# A helical minibinder against the cysteine desulfuration protein SufE

The starting design is a 68-residue minibinder that lays its first helix across a largely helical, acidic face of SufE from Lachnospiraceae. Outcomes and structures here are computed predictions, and none comes from an experiment.

Target sequence: MDPMSMAEVEDDIKNDIAELKEEISQYTFLVECGADLPEYPDRYRKNKYLIPECQVRTWVYAEWKNSRLYIRADSESLPVRGALSFLLEIYQDRSVQEIAEYSCTLLQFEPFTKHYTKEQLDGLKKVLGQFKSFRAENQGSSR

Starting design: MSEDLSPSERRARRKAVFKQYGKPLDDVFKKLRELRKHPGDFDPEERRKLADDFLELLEKISEALAAI

Backbone model:
């Protein structure tokens, strides 16, 4: 059976957030969803994987595995871990074509964004930018 | 026993916890905000009850989340 599309996953996340009526419930739910982040390998806990826009340390590692995006991420900020869990759920194991054709709108979705500072949202935008620019590395810009 | 929960299934279970406890959690946080703004309006017994109510609620939420 085929997995959900990127759009279906994002819609499911948005609906789950919006169904919670109390703002503190939404915030605590976001924080607790960070428990679903896969373990971040210690070998990738290096400064070169830090997202510079984030005031609290946040790491992202991405590579191609079998022509699909492999992502790990972590943050010392609990709400940012929640946001990363959503972004990973949408983008993990996606092909270059899927990523190129998709435009994530979670960072414009008010029930989500109202729980984050501008600096946190800027960092998350950088994370999304890395996923999108990753395809350029496959076209001959290897290092 | 559900050993292979998808990310969406886990998220749905977390959502259910906060739908169940959302109103009590909101009520406690409103009182905590009042205490922060007007600490002199709360006597020691009221502060103790608020702390106890908050801790009891957190224990219930923690148990529910641990079951996921």

The binder's Arg11, Arg14, Lys15 and Lys19 form salt bridges with the target's Asp12, Asp16, Glu19, Asp36 and Glu89. Binder Phe18 rests on the target's Leu20, Thr28, Phe29 and Glu32, while binder Leu25 and Phe29 cover target Ile24. The second helix contributes Leu65, against target Glu32.

Every substitution is made in the working design, meaning the best binder so far, and is judged against it.

## Arginine 10 to leucine, arginine 11 to lysine

Where Leu10 and Lys11 are introduced, predicted affinity falls steeply, and no reliable pose emerges. Arg10 originally lies against target Asp36, and Arg11 bridges target Asp12, Asp16 and Glu89. Lysine keeps the charge but lacks arginine's broad guanidinium group, which may matter, though either substitution could be responsible.

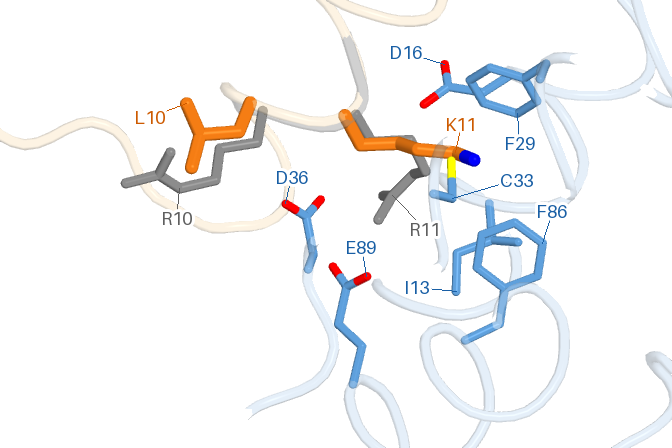
Arginine 10 to leucine and arginine 11 to lysine, overlaid on the earlier pose near target Asp16, Asp36 and Glu89, with old side chains gray, new ones orange and target residues blue. These views use one predicted model apiece and draw its polar contacts as dashes; a bond that most other predictions lack is treated as absent in the text.

## Proline 7 to aspartate, alanine 12 to phenylalanine, glycine 22 to lysine

The binder bearing Asp7, Phe12 and Lys22 badly underperforms the working design in prediction, and its placement is uncertain. Aspartate puts a negative charge where proline meets target Glu89. The other substitutions add bulk where small residues skim target Asp16, Glu22 and Ser25, so repulsion and crowding are both plausible.

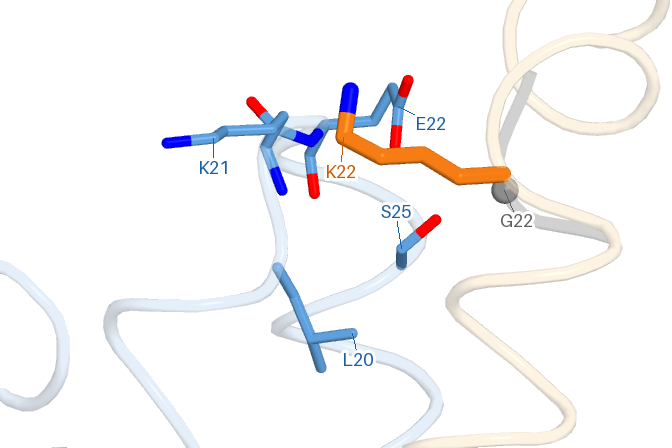
Glycine 22 to lysine, overlaid on the earlier pose near target Glu22 and Ser25.

## Phenylalanine 18 to leucine, lysine 23 to methionine, leucine 65 to threonine

Within the binder, the change to Leu18, Met23 and Thr65 leaves predicted affinity about the same. Leu18 keeps the ring's contacts with target Thr28 and Phe29 but loses Leu20 and Glu32. Thr65 only grazes target Glu32, and position 23 stays marginal. A smaller hydrophobic residue seems adequate at 18, but the starting design stays in place.

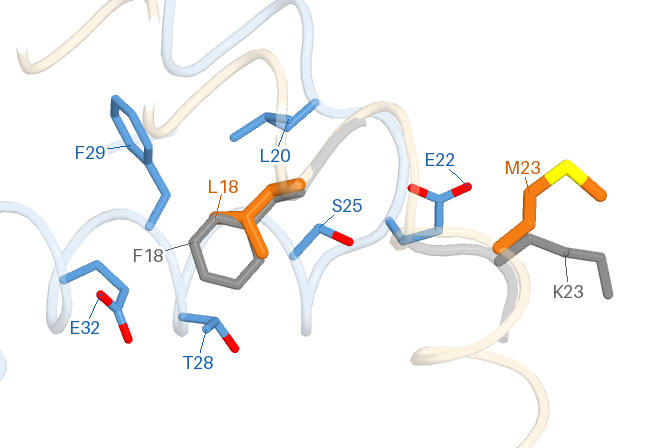
Phenylalanine 18 to leucine and lysine 23 to methionine, with target Leu20, Glu22, Thr28 and Phe29.

## Arginine 10 to tyrosine, alanine 12 to aspartate, leucine 65 to lysine

The binder bearing Tyr10, Asp12 and Lys65 is predicted to engage the target far less tightly than the working design does. Lys65 gains a salt bridge to target Glu32, but Tyr10 hardly reaches target Asp36, and the new aspartate sits near the target's Asp12 and Asp16. Repulsion and the lost arginine probably outweigh the new bridge.

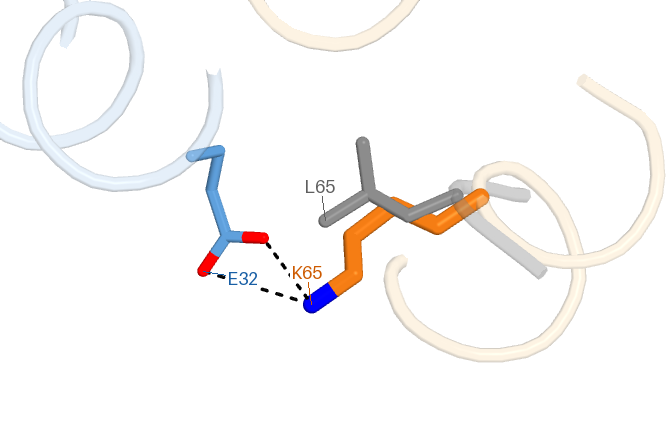
Leucine 65 to lysine beside target Glu32.

## Arginine 14 to glutamate, phenylalanine 18 to glutamine, aspartate 26 to glutamate

With Glu14, Gln18 and Glu26, modelled affinity drops sharply. Glu14 replaces the salt bridge to target Asp36 with a like-charge encounter and loses contact with target Glu32 and Cys33. Gln18 brings a polar group against target Leu20 and Phe29, while position 26 still meets target Glu22. The charge reversal is the likeliest cause.

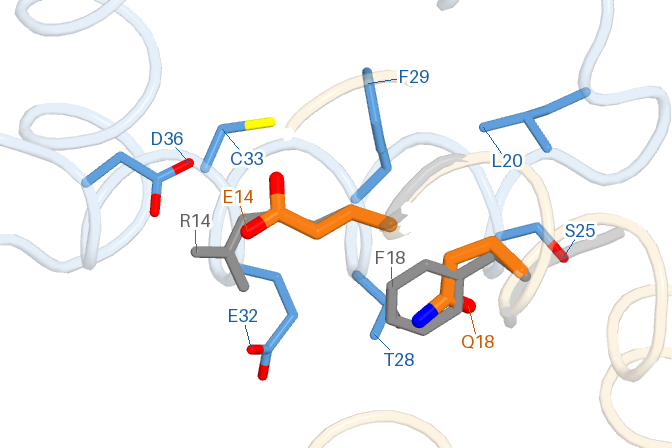
Arginine 14 to glutamate and phenylalanine 18 to glutamine, with target Leu20, Phe29 and Asp36.

## Arginine 14 to lysine, phenylalanine 29 to tyrosine, leucine 65 to phenylalanine

The binder carrying Lys14, Tyr29 and Phe65 is predicted to underperform the working design. Lys14 keeps the bridge to target Asp36 and adds a hydrogen bond to the backbone of target Glu32. Tyr29 and Phe65 retain their predecessors' partners, target Ile24 and Glu32. These contacts do not explain the decline.

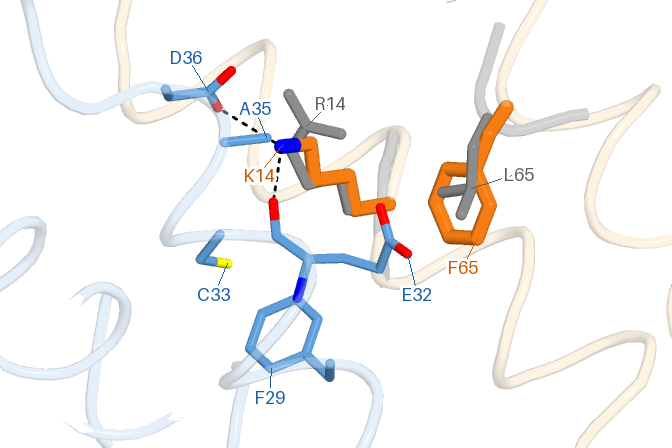
Arginine 14 to lysine and leucine 65 to phenylalanine, with target Glu32 and Asp36.

## Serine 8 to alanine, arginine 14 to lysine

Changing to Ala8 and Lys14 increases the binder's predicted affinity. Lys14 again reaches both Asp36 and the Glu32 backbone on the target, and binder Lys15 gains contact with target Phe29. Ala8, like serine, only brushes target Asp12 and Glu89, but may steady the helix. Both substitutions enter the working design, with the credit undivided. The previous design's decline now seems more likely to come from Tyr29 or Phe65.

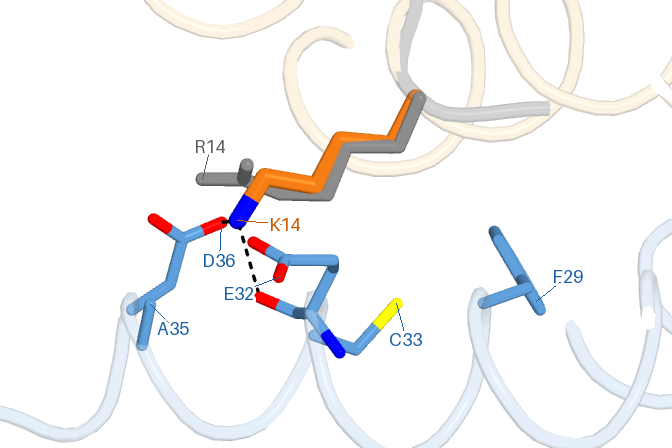
Arginine 14 to lysine, with target Phe29, Glu32, Cys33 and Asp36.

## Proline 7 to valine, alanine 12 to histidine, leucine 25 to tyrosine

The binder bearing Val7, His12 and Tyr25 is expected to hold the target about as tightly as the working design does. Val7 still meets target Glu89, and His12 hydrogen-bonds to target Asp12. Tyr25 extends beyond target Ile24 to Ser25 and Thr28, hydrogen-bonding to the threonine. The added contacts bring no net gain, and none of the substitutions is kept.

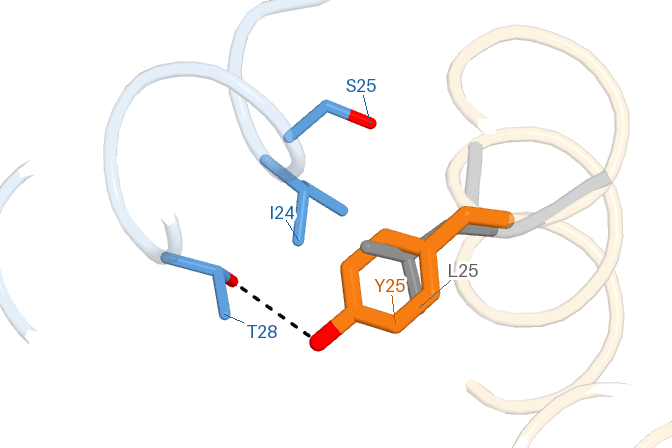
Leucine 25 to tyrosine, with target Ile24, Ser25 and Thr28.

## Arginine 10 to leucine, lysine 14 to histidine, phenylalanine 18 to tyrosine

Where Leu10, His14 and Tyr18 appear together, predicted affinity plunges. In the working design, Arg10 and Lys14 both form salt bridges with target Asp36. Leucine merely touches it, and histidine offers a hydrogen bond while losing the one to the target's Glu32 backbone. Tyr18 keeps the ring's contacts, so lost charge around that aspartate is the likelier explanation.

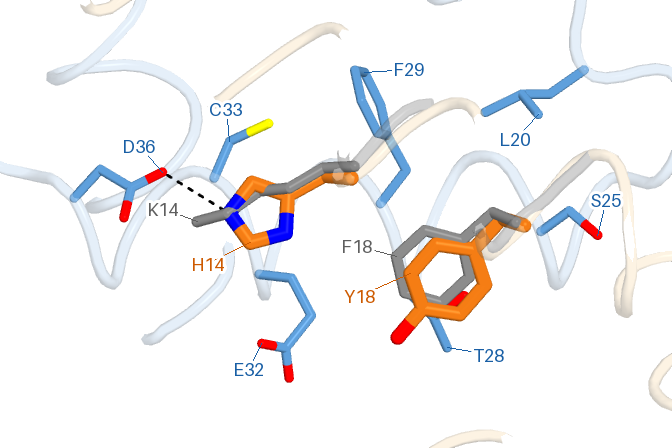
Lysine 14 to histidine and phenylalanine 18 to tyrosine, with target Leu20, Phe29, Glu32 and Asp36.

## Arginine 11 to lysine, glycine 22 to arginine, lysine 23 to histidine

The binder with Lys11, Arg22 and His23 falls far behind the working design in prediction and finds no dependable pose. Arg11 normally joins its acidic partners while lying on target Ile13, Phe29 and Phe86, whereas positions 22 and 23 only skim target Glu22. Losing the arginine and enlarging the glycine are both suspects.

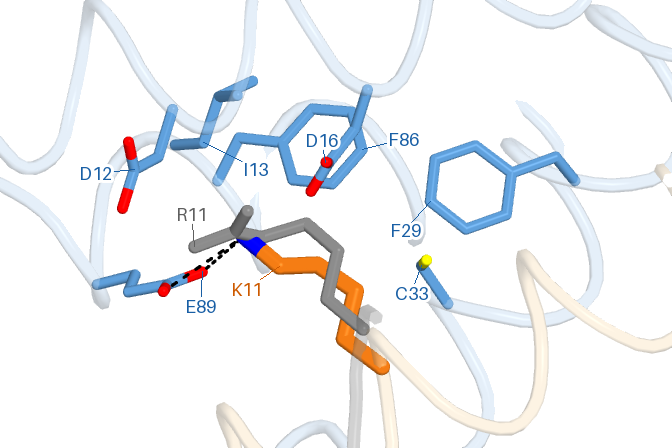
Arginine 11 to lysine, with target Asp12, Ile13, Asp16, Phe86 and Glu89.

## Aspartate 27 to glutamate, phenylalanine 29 to histidine

The change to Glu27 and His29 does not appreciably alter the binder's computed affinity. Position 27 has no lasting target contact before or after, and histidine covers target Ile24 as phenylalanine does. This edge appears to accept a more polar ring. Neither substitution is carried forward.

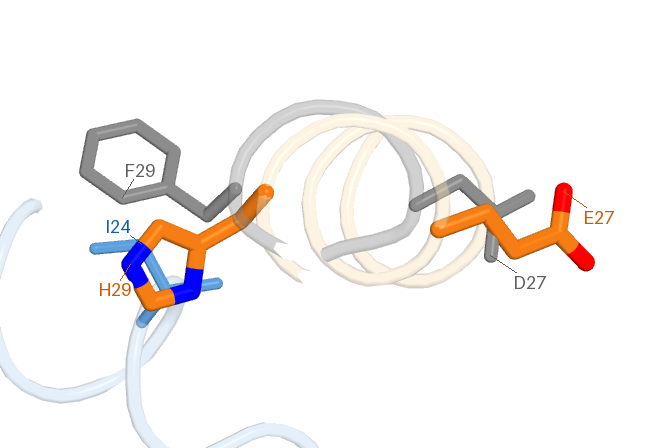
Aspartate 27 to glutamate and phenylalanine 29 to histidine, with target Ile24.

## Arginine 10 to histidine, arginine 11 to isoleucine, lysine 15 to arginine

The binder bearing His10, Ile11 and Arg15 is predicted to grip much less tightly than the working design, and its pose shifts. His10 loses the bridge to target Asp36, and Ile11 moves onto target Ser85, Leu88 and Glu89. Arg15 takes over much of Arg11's former site, bridging target Asp16 and Glu89. That site seems to attract arginine, but binder Lys14 is pulled off target Phe29 and Cys33 in the new arrangement.

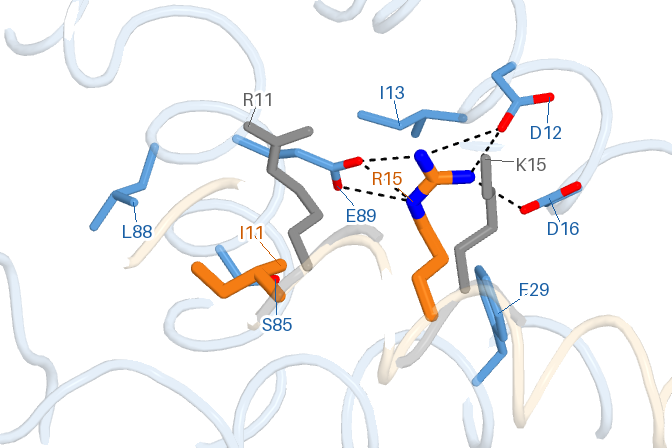
Arginine 11 to isoleucine and lysine 15 to arginine, with the old binder overlaid on the new pose near target Asp16, Phe29, Leu88 and Glu89.

## Lysine 14 to glutamate, lysine 15 to arginine

With Glu14 and Arg15, predicted affinity falls a long way. Arg15 preserves lysine's contacts, including the bridges to target Asp16 and Glu19. Glu14 loses its salt bridge and backbone hydrogen bond, and faces the negative charges of target Glu32 and Asp36. As with the earlier glutamate here, repulsion is the natural reading.

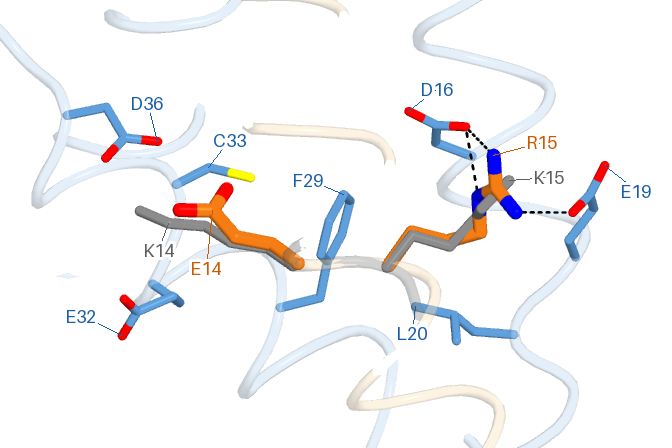
Lysine 14 to glutamate and lysine 15 to arginine, with target Asp16, Glu19, Glu32 and Asp36.

## Alanine 12 to histidine, alanine 16 to glutamate, glutamate 46 to serine

The binder carrying His12, Glu16 and Ser46 outperforms the working design in prediction. The substituted residues' own contacts do not explain this: His12 only grazes target Asp16, Glu16 approaches the like charge of target Glu19, and position 46 stays off the interface. The benefit may be indirect, since binder Arg11 gains a hydrogen bond to the backbone of target Asp12 and nestles against that residue and Glu89. All three substitutions join the working design.

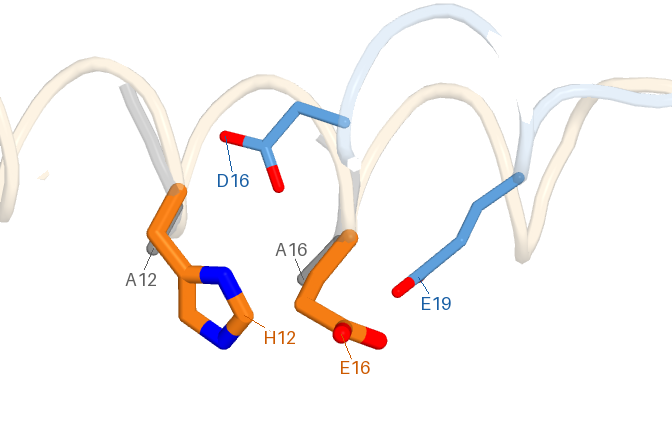
Alanine 12 to histidine and alanine 16 to glutamate, with target Asp16 and Glu19.

## Arginine 11 to lysine, lysine 15 to glutamine, phenylalanine 29 to leucine

Switching to Lys11, Gln15 and Leu29 greatly decreases predicted affinity. Lys11 bridges target Asp16 but no longer Asp12 or Glu89. Gln15 trades its salt bridges with target Asp16 and Glu19 for hydrogen bonds, while Leu29 still covers target Ile24. The thinner network of charge pairs probably accounts for the loss.

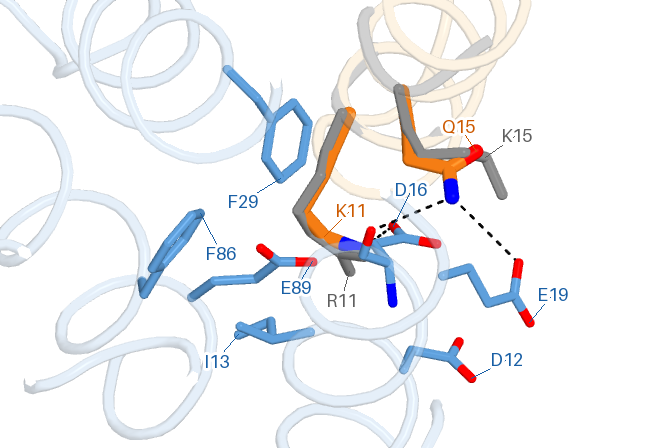
Arginine 11 to lysine and lysine 15 to glutamine, with target Asp12, Asp16, Glu19 and Glu89.

## Proline 7 to arginine, arginine 11 to lysine, glycine 22 to tyrosine

The binder bearing Arg7, Lys11 and Tyr22 is expected to bind far less tightly than the working design, and cannot be placed with confidence. Arginine at 7 might suit proline's neighbor, target Glu89, yet does not rescue this combination. Once more, the loss of Arg11 coincides with added bulk near target Glu22 and Ser25, so the causes cannot be separated.

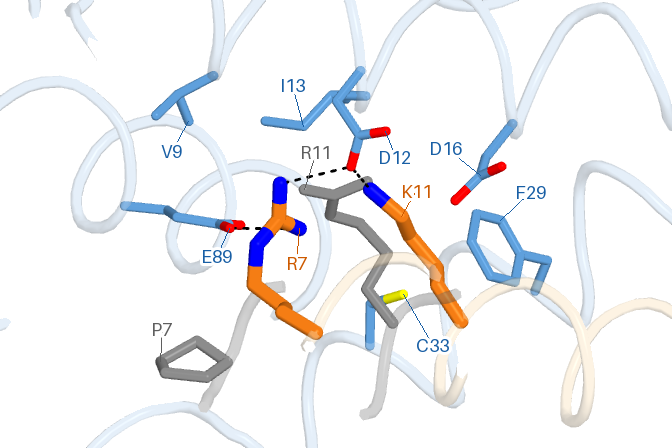
Proline 7 to arginine and arginine 11 to lysine, with target Asp12, Asp16 and Glu89.

## Proline 7 to valine, leucine 25 to tyrosine

Where Val7 and Tyr25 are introduced, modelled affinity declines. Valine keeps the contact with target Glu89, and tyrosine again adds target Ser25 and Thr28 to Ile24. Binder Asp26 now lies near the like charge of target Glu22, a possible cost. The pair was neutral when introduced with His12, so its effect may depend on the surrounding sequence.

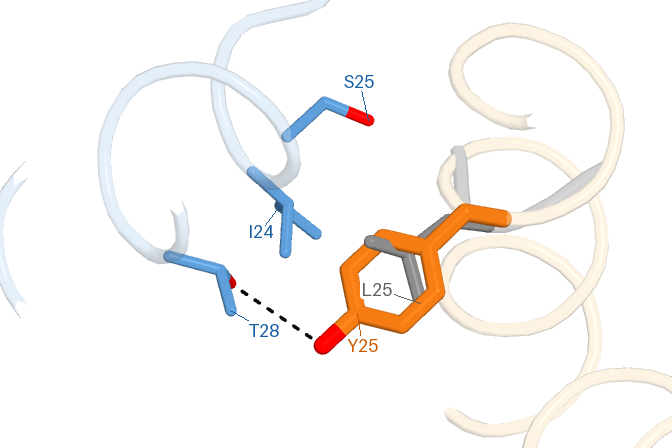
Leucine 25 to tyrosine beside target Ile24, Ser25 and Thr28.

## Proline 7 to valine, proline 24 to alanine

The binder with Val7 and Ala24 performs like the working design in prediction. Val7 replaces proline against target Glu89, and position 24 makes no stable target contact in either form. Valine therefore looks tolerable, which points to Tyr25 in the preceding decline. The working design is unchanged.

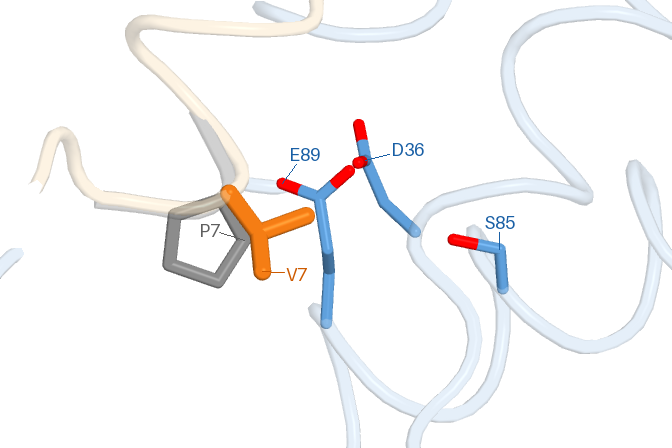
Proline 7 to valine, with target Asp36, Ser85 and Glu89.

## Arginine 11 to leucine, lysine 23 to glutamate

The change to Leu11 and Glu23 lowers the binder's predicted affinity. Leucine lies against target Ile13, Asp16 and Phe29 but forms none of arginine's salt bridges, and Glu23 remains at the fringe of target Glu22. Hydrophobic contact seems to replace only part of what arginine supplies.

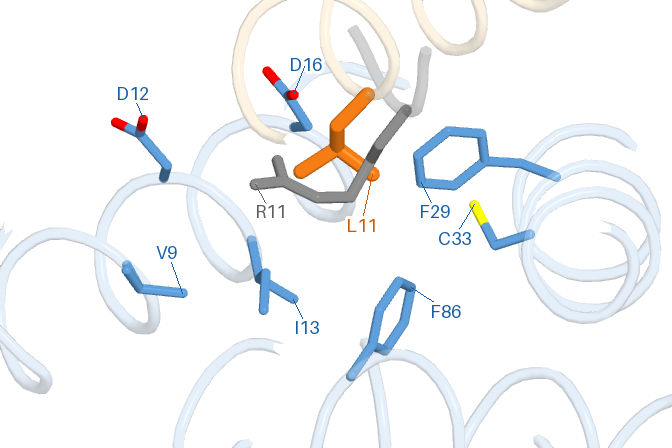
Arginine 11 to leucine, with target Asp12, Ile13, Asp16 and Phe29.

## The final design and what the target wants

The best design combines serine 8 to alanine, alanine 12 to histidine, arginine 14 to lysine, alanine 16 to glutamate and glutamate 46 to serine. It is predicted to bind better than the starting design, with a confidently modelled interface.

Final design: MSEDLSPAERRHRKKEVFKQYGKPLDDVFKKLRELRKHPGDFDPESRRKLADDFLELLEKISEALAAI

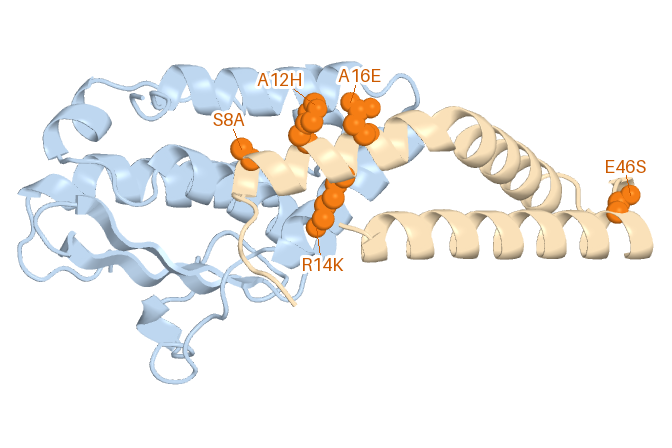
The final complex, with the target pale blue, the binder pale orange and side chains that differ from the start as orange spheres.

The predictions favor a first helix with long, positively charged side chains at binder positions 10, 11, 14 and 15. Arginine suits 11, where it spans the target's Asp12, Asp16 and Glu89 and covers Ile13, Phe29 and Phe86. Every design that replaces it fares worse, although always with other substitutions alongside. Arg10 and Lys14 pair with target Asp36, Lys15 with target Asp16 and Glu19, and Lys19 with target Glu19.

Binder position 18 appears to want a hydrophobic side chain over target Thr28 and Phe29, with either phenylalanine or leucine serving. The edges look more forgiving, accepting valine at 7 and histidine at 29, though tyrosine at 25 earns nothing for its extra contacts.

The predictions argue against removing positive charge from the central positions, and against acidic residues at 14 or, less certainly, at 7 and 12. Negative charge is not ruled out everywhere, as binder Glu16 shows. Glycine is the cautious choice at 22, because every design with a large residue there loses its reliable pose, albeit with other changes present.